Biochemist: The target is an ASCH domain-containing protein, with this sequence: MLEQVLLSLRNWFVAGKRTGRVRIEGGRLVPPAGLDLKEGQYIRITGSTFNDGLHSWPYNGLTDEEFVGTVWALAVPQAVVDLADEIAAWQAEHAEELDSPYASESFGGYSYTRVGSDGRPLTWRQQFKARLDPWRKL

The starting minibinder is: DILAEMKRRKAEGKPYSLKEMTREQLEELIRALGLSEHVAAFEAELAKYPEGELTQEKIALAFDEFMYLKYPEEFEALYESGLYDVDPNQ

The predicted pose of the binder on its target:
Amino acid sequence: MLEQVLLSLRNWFVAGKRTGRVRIEGGRLVPPAGLDLKEGQYIRITGSTFNDGLHSWPYNGLTDEEFVGTVWALAVPQAVVDLADEIAAWQAEHAEELDSPYASESFGGYSYTRVGSDGRPLTWRQQFKARLDPWRKL
Amino acid sequence: DILAEMKRRKAEGKPYSLKEMTREQLEELIRALGLSEHVAAFEAELAKYPEGELTQEKIALAFDEFMYLKYPEEFEALYESGLYDVDPNQ
Repeated sequence: MLEQVLLSLRNWFVAGKRTGRVRIEGGRLVPPAGLDLKEGQYIRITGSTFNDGLHSWPYNGLTDEEFVGTVWALAVPQAVVDLADEIAAWQAEHAEELDSPYASESFGGYSYTRVGSDGRPLTWRQQFKARLDPWRKL
Repeated sequence: DILAEMKRRKAEGKPYSLKEMTREQLEELIRALGLSEHVAAFEAELAKYPEGELTQEKIALAFDEFMYLKYPEEFEALYESGLYDVDPNQ
């Protein structure tokens, strides 16, 4: 969920990045020169065939490869991490409540069930708008 | 045409930001994303502002919120395409 939230916010809280040859050995990113990675932070990988996306660091579950791409060191606020967890819990609760004879017909980046002709179920972006808006980038 | 202009600016290393785009360019962008039937809804959002108080920055903010809430998949795809520039973190 956190990756979806950061993408929708268009705010990855980038603290630093390095573009160039990137190496994954033994399932773990070899830290690029000059990129200060601290235990427990998040990173983002782009330009990889196998490892693109958001990861905690350190992490040993990556696919070994060497590629030309970018490693992004992220300083994601704990409030944003916690918010993403709340959104995930809300979506799981909504999925259980909407496991009824009504079927979801909408897939345009929303996970919701249409309820009659009079309205639409709330999306997580709408439900959490007041808490998300301070972090959105333009 | 707006997508071609945005691609040209990206190739020059000078991509648009949303704050630099006019109302007409943003509406053309909505059409280019396959959302032509929804331009009237965007215009209705802008009409909530008193005449003369609608700055280019407010138009960009309204466009951002409209796309974020209504058409997030199309907006996220546009963002990932790199055709426009989002203000970086500090």

Structural biologist: All structures and binding effects here are computed, not measured.

Biochemist: What does Glu73→Pro do to the binder?

Structural biologist: It is predicted to impair binding severely. Glu73, in helix 5, rests against the target's Gly108, whereas the mutant cannot be placed reliably. Proline restricts the backbone and, directly after the binder's Pro72, may distort the helix.

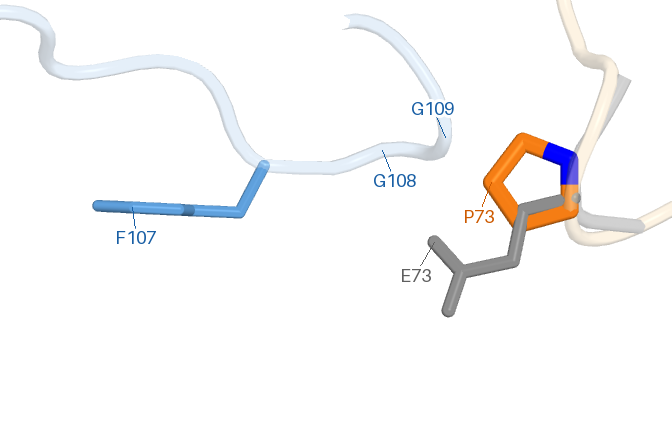
Glu73→Pro overlaid on the earlier pose near target Gly108, with the old side chain gray, the new orange and target residues blue. Only one of the repeated predictions is pictured each time, with dashes for its possible hydrogen bonds; only those that persist from model to model count as bonds in the text.

Biochemist: And Ala60→Ser/Asn89→Trp?

Structural biologist: Predicted affinity is far lower. Ala60 in helix 4 only grazes target Leu138, as loop residue Asn89 does target Asn11 and Lys137. No dependable binding mode emerges, and such marginal contacts don't explain why.

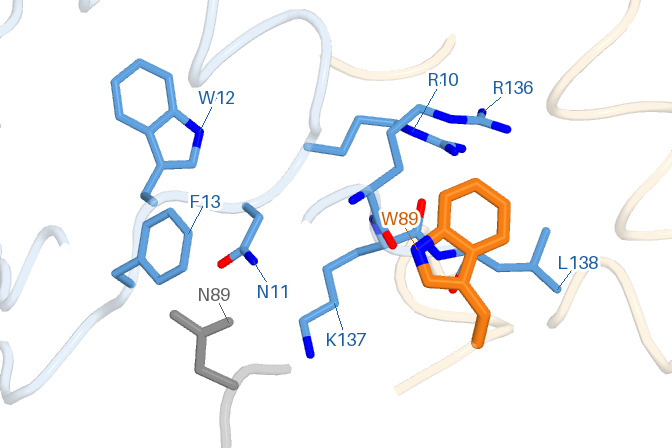
Asn89→Trp overlaid on the earlier pose near target Asn11 and Lys137.

Biochemist: What about Asp64→Tyr?

Structural biologist: It is predicted to destabilize the complex greatly. From helix 4, Asp64 forms salt bridges with target Arg10 and Arg136 and touches Leu138. A bulky, neutral ring cannot replace that charge pairing, which may be why the mutant's placement is uncertain.

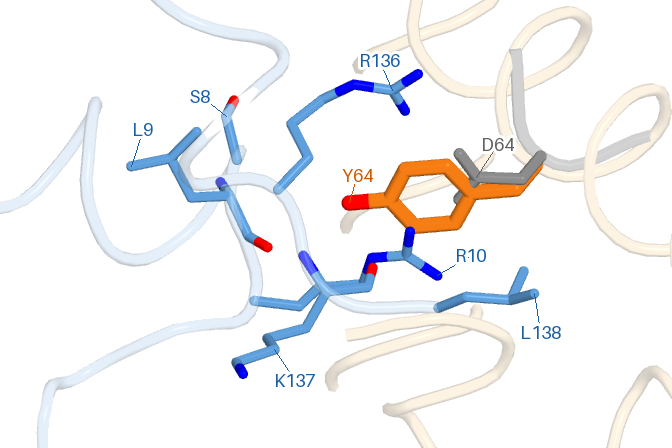
Asp64→Tyr overlaid on the earlier pose near target Arg10, Arg136 and Leu138.

Biochemist: How does Leu69→Glu/Asp87→Tyr fare?

Structural biologist: It underperforms badly in silico, without a convincing docked arrangement. Leu69 in helix 4 lies against target Arg125, Gln126 and Lys129, while loop residue Asp87 hydrogen-bonds to target Leu138, backbone to backbone. Lost nonpolar packing or a disturbed loop could be responsible.

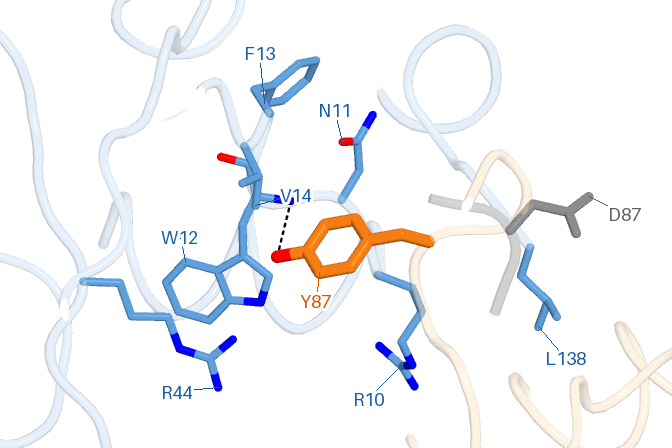
Asp87→Tyr with target Arg10, Trp12 and Leu138.

Biochemist: And Lys70→Asn?

Structural biologist: This mutant is predicted to bind more tightly and replaces the starting design as the current lead. Neither residue at this helix 4 position keeps a consistent hold on the target, so the contacts leave the gain unexplained.

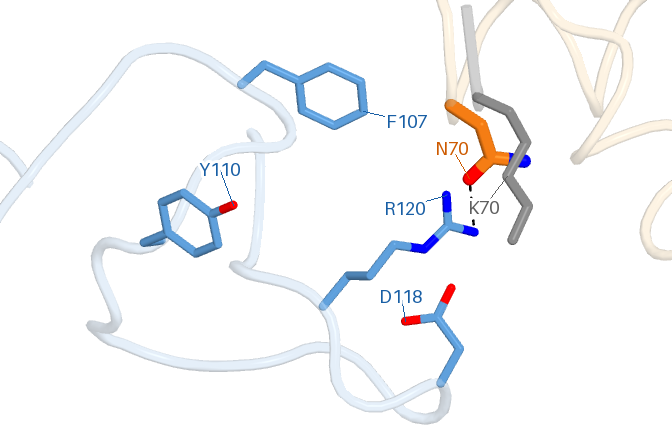
Lys70→Asn with target Phe107, Tyr110, Asp118 and Arg120.

Biochemist: What happens with Asp64→Val?

Structural biologist: Predicted affinity is much lower than the current lead's. Valine still touches target Leu138 but cannot form the salt bridges to Arg10 and Arg136, and packing elsewhere against target Ser8 and Arg125 thins out. The charge at position 64 appears to matter.

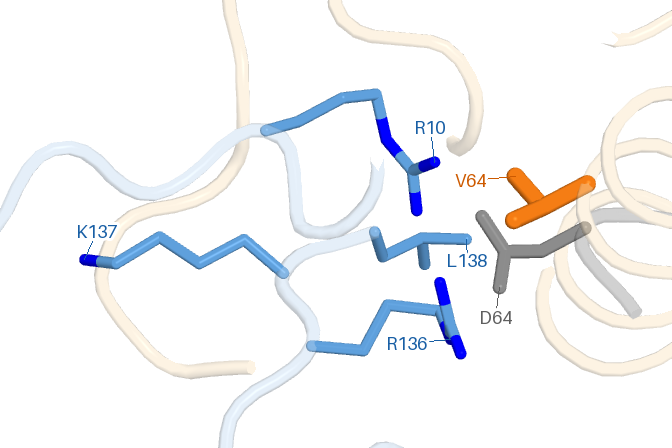
Asp64→Val with target Arg10, Arg136 and Leu138.

Biochemist: And Lys19→Glu?

Structural biologist: It is predicted to bind far more weakly. Lys19 reaches from a loop to target Leu138, and the mutant has no trustworthy pose. Leu138 ends the target chain shown, so its terminal carboxylate might repel glutamate.

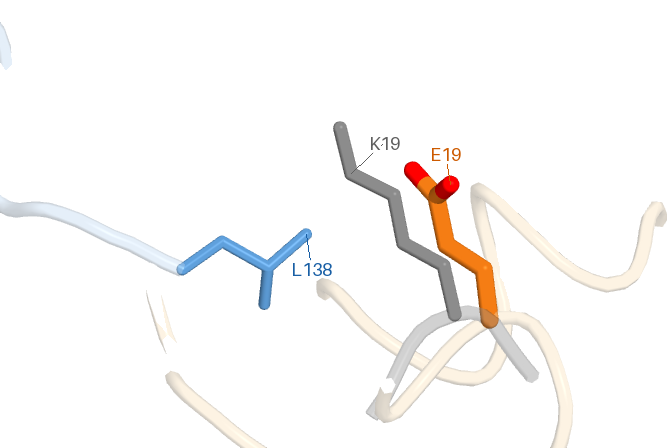
Lys19→Glu overlaid on the earlier pose near target Leu138.

Biochemist: What about Asp64→Leu/Pro72→Gln?

Structural biologist: The pair is predicted to impair binding severely, leaving the binder's position unresolved. Leucine removes the charge facing target Arg10 and Arg136, while glutamine replaces a helix 5 proline resting on target Arg125. That fits the other Asp64 mutants, though either substitution could contribute.

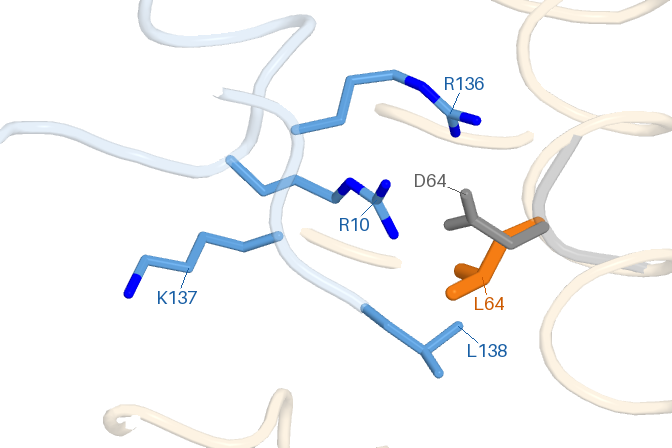
Asp64→Leu overlaid on the earlier pose near target Arg10 and Arg136.

Biochemist: How about Leu61→Tyr/Glu76→Asp?

Structural biologist: It outperforms the current lead in silico, and both substitutions carry forward. Tyr61 in helix 4 meets target Leu138, as leucine does. In helix 5, the shorter Asp76 gives up target Ser8, keeps Leu7 and the Arg125 salt bridge, and takes over the Arg10 bridge from binder Asp64. The binder's Phe75 backbone also gains a hydrogen bond to Arg10, and its Val86 reaches Leu138. A better fit around Arg10 is plausible, but neither substitution is tested alone.

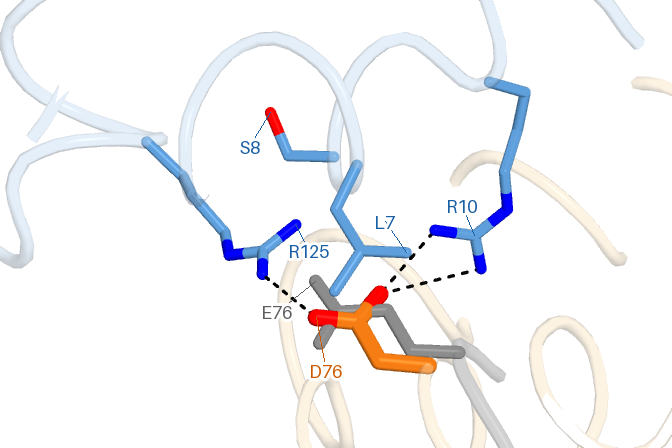
Glu76→Asp with target Leu7, Ser8, Arg10 and Arg125.

Biochemist: What does Tyr79→Asn do?

Structural biologist: It is predicted to destabilize the complex greatly. Tyr79 in helix 5 lies against target Leu7 and Arg10 and hydrogen-bonds to Trp12. Asparagine keeps that packing but bonds to Leu7's backbone instead, probably being too short to reach Trp12. Arg10 also loses its bonds to binder Phe75 and Asp76, returning to Asp64.

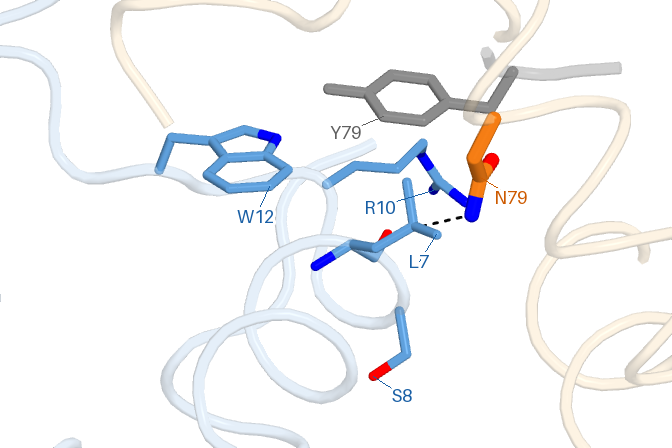
Tyr79→Asn with target Leu7, Arg10 and Trp12.

Biochemist: And Ala60→Tyr?

Structural biologist: Predicted affinity is far lower. Tyrosine presses on target Leu138, which alanine only brushes, but the binder shifts and its Asp64 and Val86 lose contact with that leucine. The ring seems to crowd an occupied site.

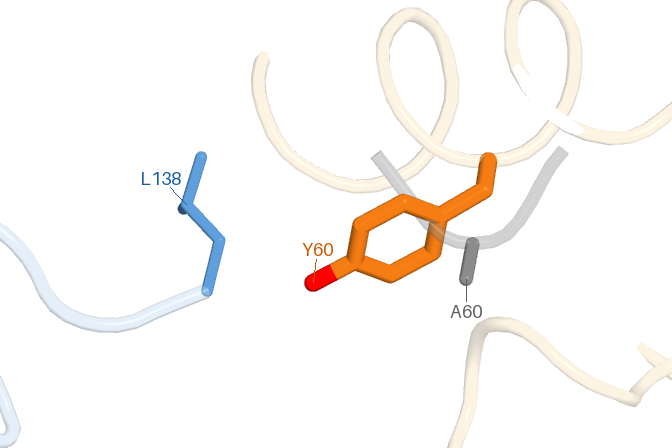
Ala60→Tyr with target Leu138.

Biochemist: What about Tyr68→Trp/Asn70→Gly?

Structural biologist: This mutant is predicted to improve binding and becomes the current lead. Tyr68 in helix 4 contacts target Ser8, Arg125 and Arg136. Tryptophan keeps the arginines, extends to Lys129 and Leu132, and hydrogen-bonds to Ser8's backbone. Position 70, previously unengaged, bonds through its backbone to target Arg120, while target Arg10 trades its bonds to binder Phe75 and Asp76 for Asp64. The broad indole, with its NH donor, may suit this patch, though glycine could share the credit.

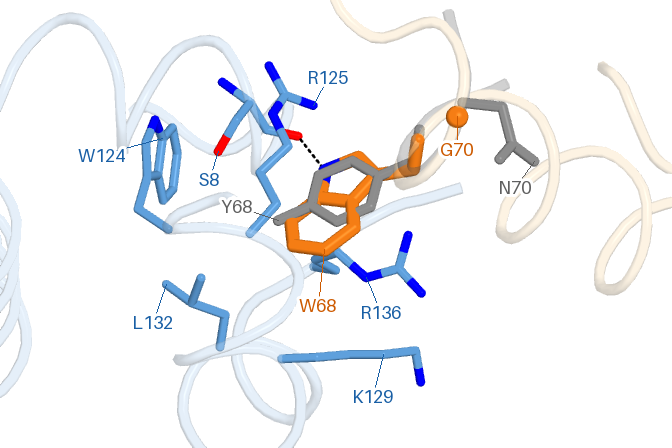
Tyr68→Trp/Asn70→Gly with target Ser8, Arg125, Lys129, Leu132 and Arg136.

Biochemist: And Trp68→Tyr/Val86→Tyr?

Structural biologist: It underperforms by a wide margin in silico. Position 68 loses target Lys129, Leu132 and the hydrogen bond to Ser8. In the loop, Tyr86 keeps valine's contacts with target Arg10 and Lys137 but not Leu138. New bonds elsewhere, including a salt bridge from binder Asp87 to Lys137, apparently don't compensate. This fits a preference for Trp68 without isolating it.

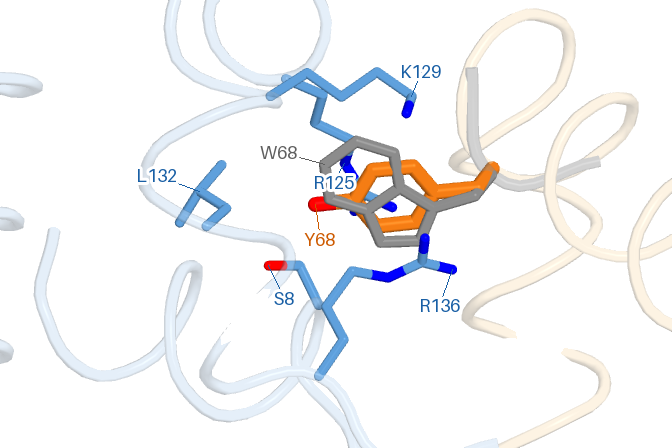
Trp68→Tyr with target Ser8, Lys129 and Leu132.

Biochemist: How does Phe75→Tyr fare?

Structural biologist: Predicted affinity is higher, making this the current lead. Either ring sits against target Arg10 from helix 5, but Tyr75 adds a hydrogen bond through its own backbone, and Arg10's salt bridge moves from binder Asp64 to Asp76. The new bond doesn't involve the hydroxyl, so the benefit may be indirect.

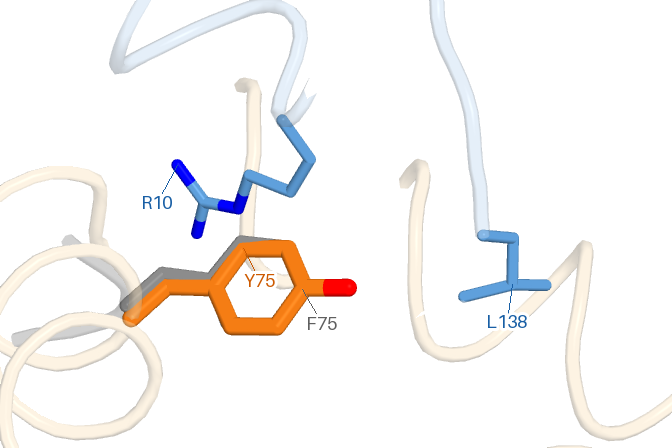
Phe75→Tyr with target Arg10 and Leu138.

Biochemist: What happens with Asp76→Ile?

Structural biologist: It is predicted to bind more weakly. Isoleucine retains target Leu7 but forfeits the salt bridges to Arg10 and Arg125. Arg10 also loses its hydrogen bond to binder Tyr84, although it pairs with Asp64 again, perhaps cushioning the loss.

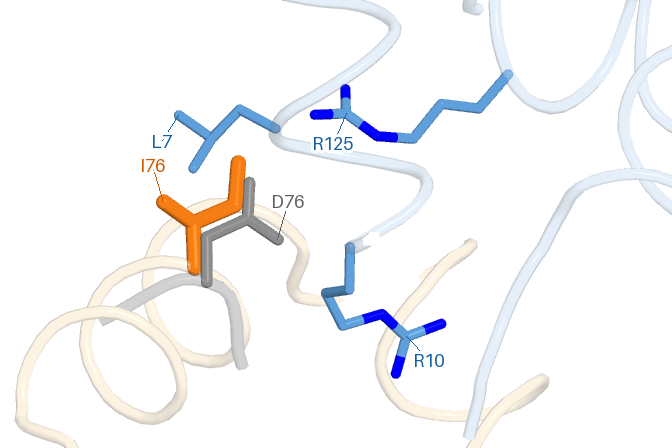
Asp76→Ile with target Leu7, Arg10 and Arg125.

Biochemist: And Lys19→Leu/Asp76→Gln?

Structural biologist: The pair is predicted to impair binding. Leu19 preserves the contact with target Leu138, and Gln76 that with target Leu7, but aspartate's salt bridges vanish. Together with the isoleucine mutant, this suggests that position 76 needs charge rather than mere polarity, though Leu19 may contribute.

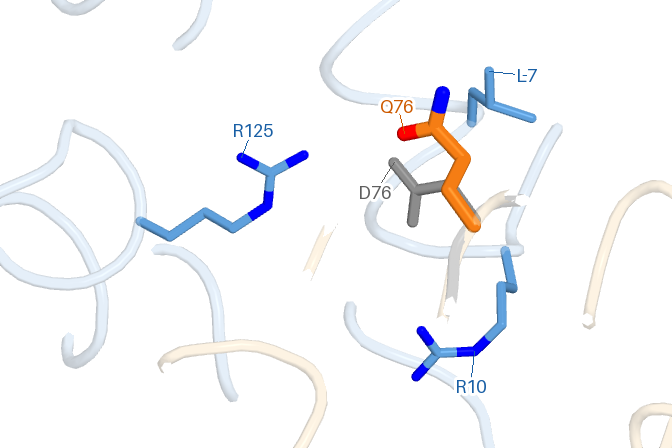
Asp76→Gln with target Leu7, Arg10 and Arg125.

Biochemist: What about Tyr84→Gln?

Structural biologist: It is predicted to bind much more weakly. Loop residue Tyr84 hydrogen-bonds to target Arg10, which glutamine scarcely reaches. Binder Asp87 and Gln90 also release target Leu138, so the tyrosine may position the whole tail.

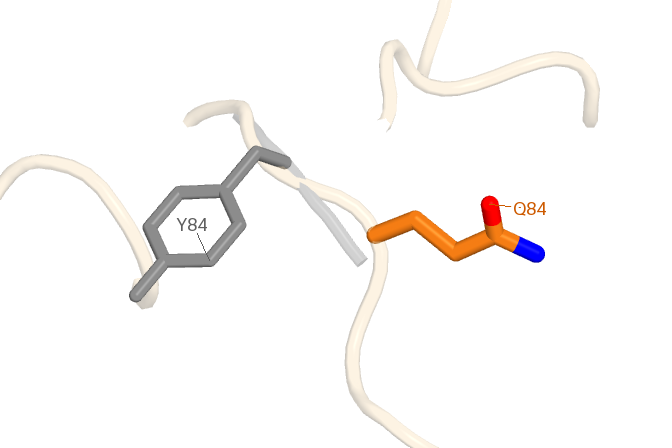
Tyr84→Gln with the old binder overlaid on the new pose and no target residue near enough to draw.

Biochemist: And Tyr75→Asp/Gln90→Trp?

Structural biologist: This mutant underperforms heavily in silico. Asp75 exchanges ring packing and a backbone hydrogen bond with target Arg10 for salt bridges to Arg10 and Arg125. At the binder's end, Trp90 still touches target Leu138 but loses glutamine's hydrogen bond to its backbone and the contact with Lys137. The added salt bridges seemingly cannot offset these combined losses.

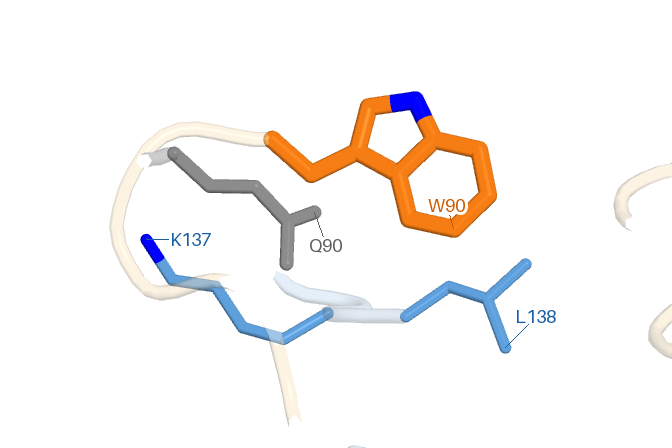
Gln90→Trp with target Lys137 and Leu138.

Biochemist: Which design ranks highest overall?

Structural biologist: The one carrying Leu61→Tyr/Tyr68→Trp/Lys70→Gly/Phe75→Tyr/Glu76→Asp. It far outperforms the start in silico, with a confidently modelled interface. Its sequence is: DILAEMKRRKAEGKPYSLKEMTREQLEELIRALGLSEHVAAFEAELAKYPEGELTQEKIAYAFDEFMWLGYPEEYDALYESGLYDVDPNQ

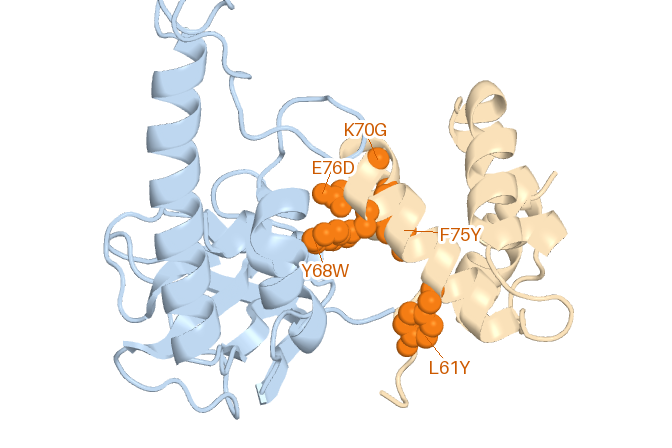
The final complex, with the target pale blue, the binder pale orange and side chains that differ from the start as orange spheres.

Biochemist: So what does this target want from a binder?

Structural biologist: The predictions favor acidic side chains facing its arginines: Asp64 for target Arg136 and Asp76 for target Arg125, with Arg10 alternating between them. They also favor aromatics that combine packing with hydrogen bonding: Trp68 between target Ser8 and Leu132, Tyr75 against target Arg10, and Tyr79 reaching target Trp12, with Tyr84 adding a hydrogen bond to Arg10. The target's terminal Leu138 is cradled by binder Lys19, Tyr61 and Val86, its backbone held by Asp87 and Gln90. Support for Tyr61, Trp68, Leu69, Gly70 and the tail residues 86, 87 and 90 comes only from paired substitutions.

The predictions argue against removing the charge at binder position 64 or 76, shortening Tyr79 or Tyr84, or placing a bulky ring at 60, glutamate at 19 or proline at 73.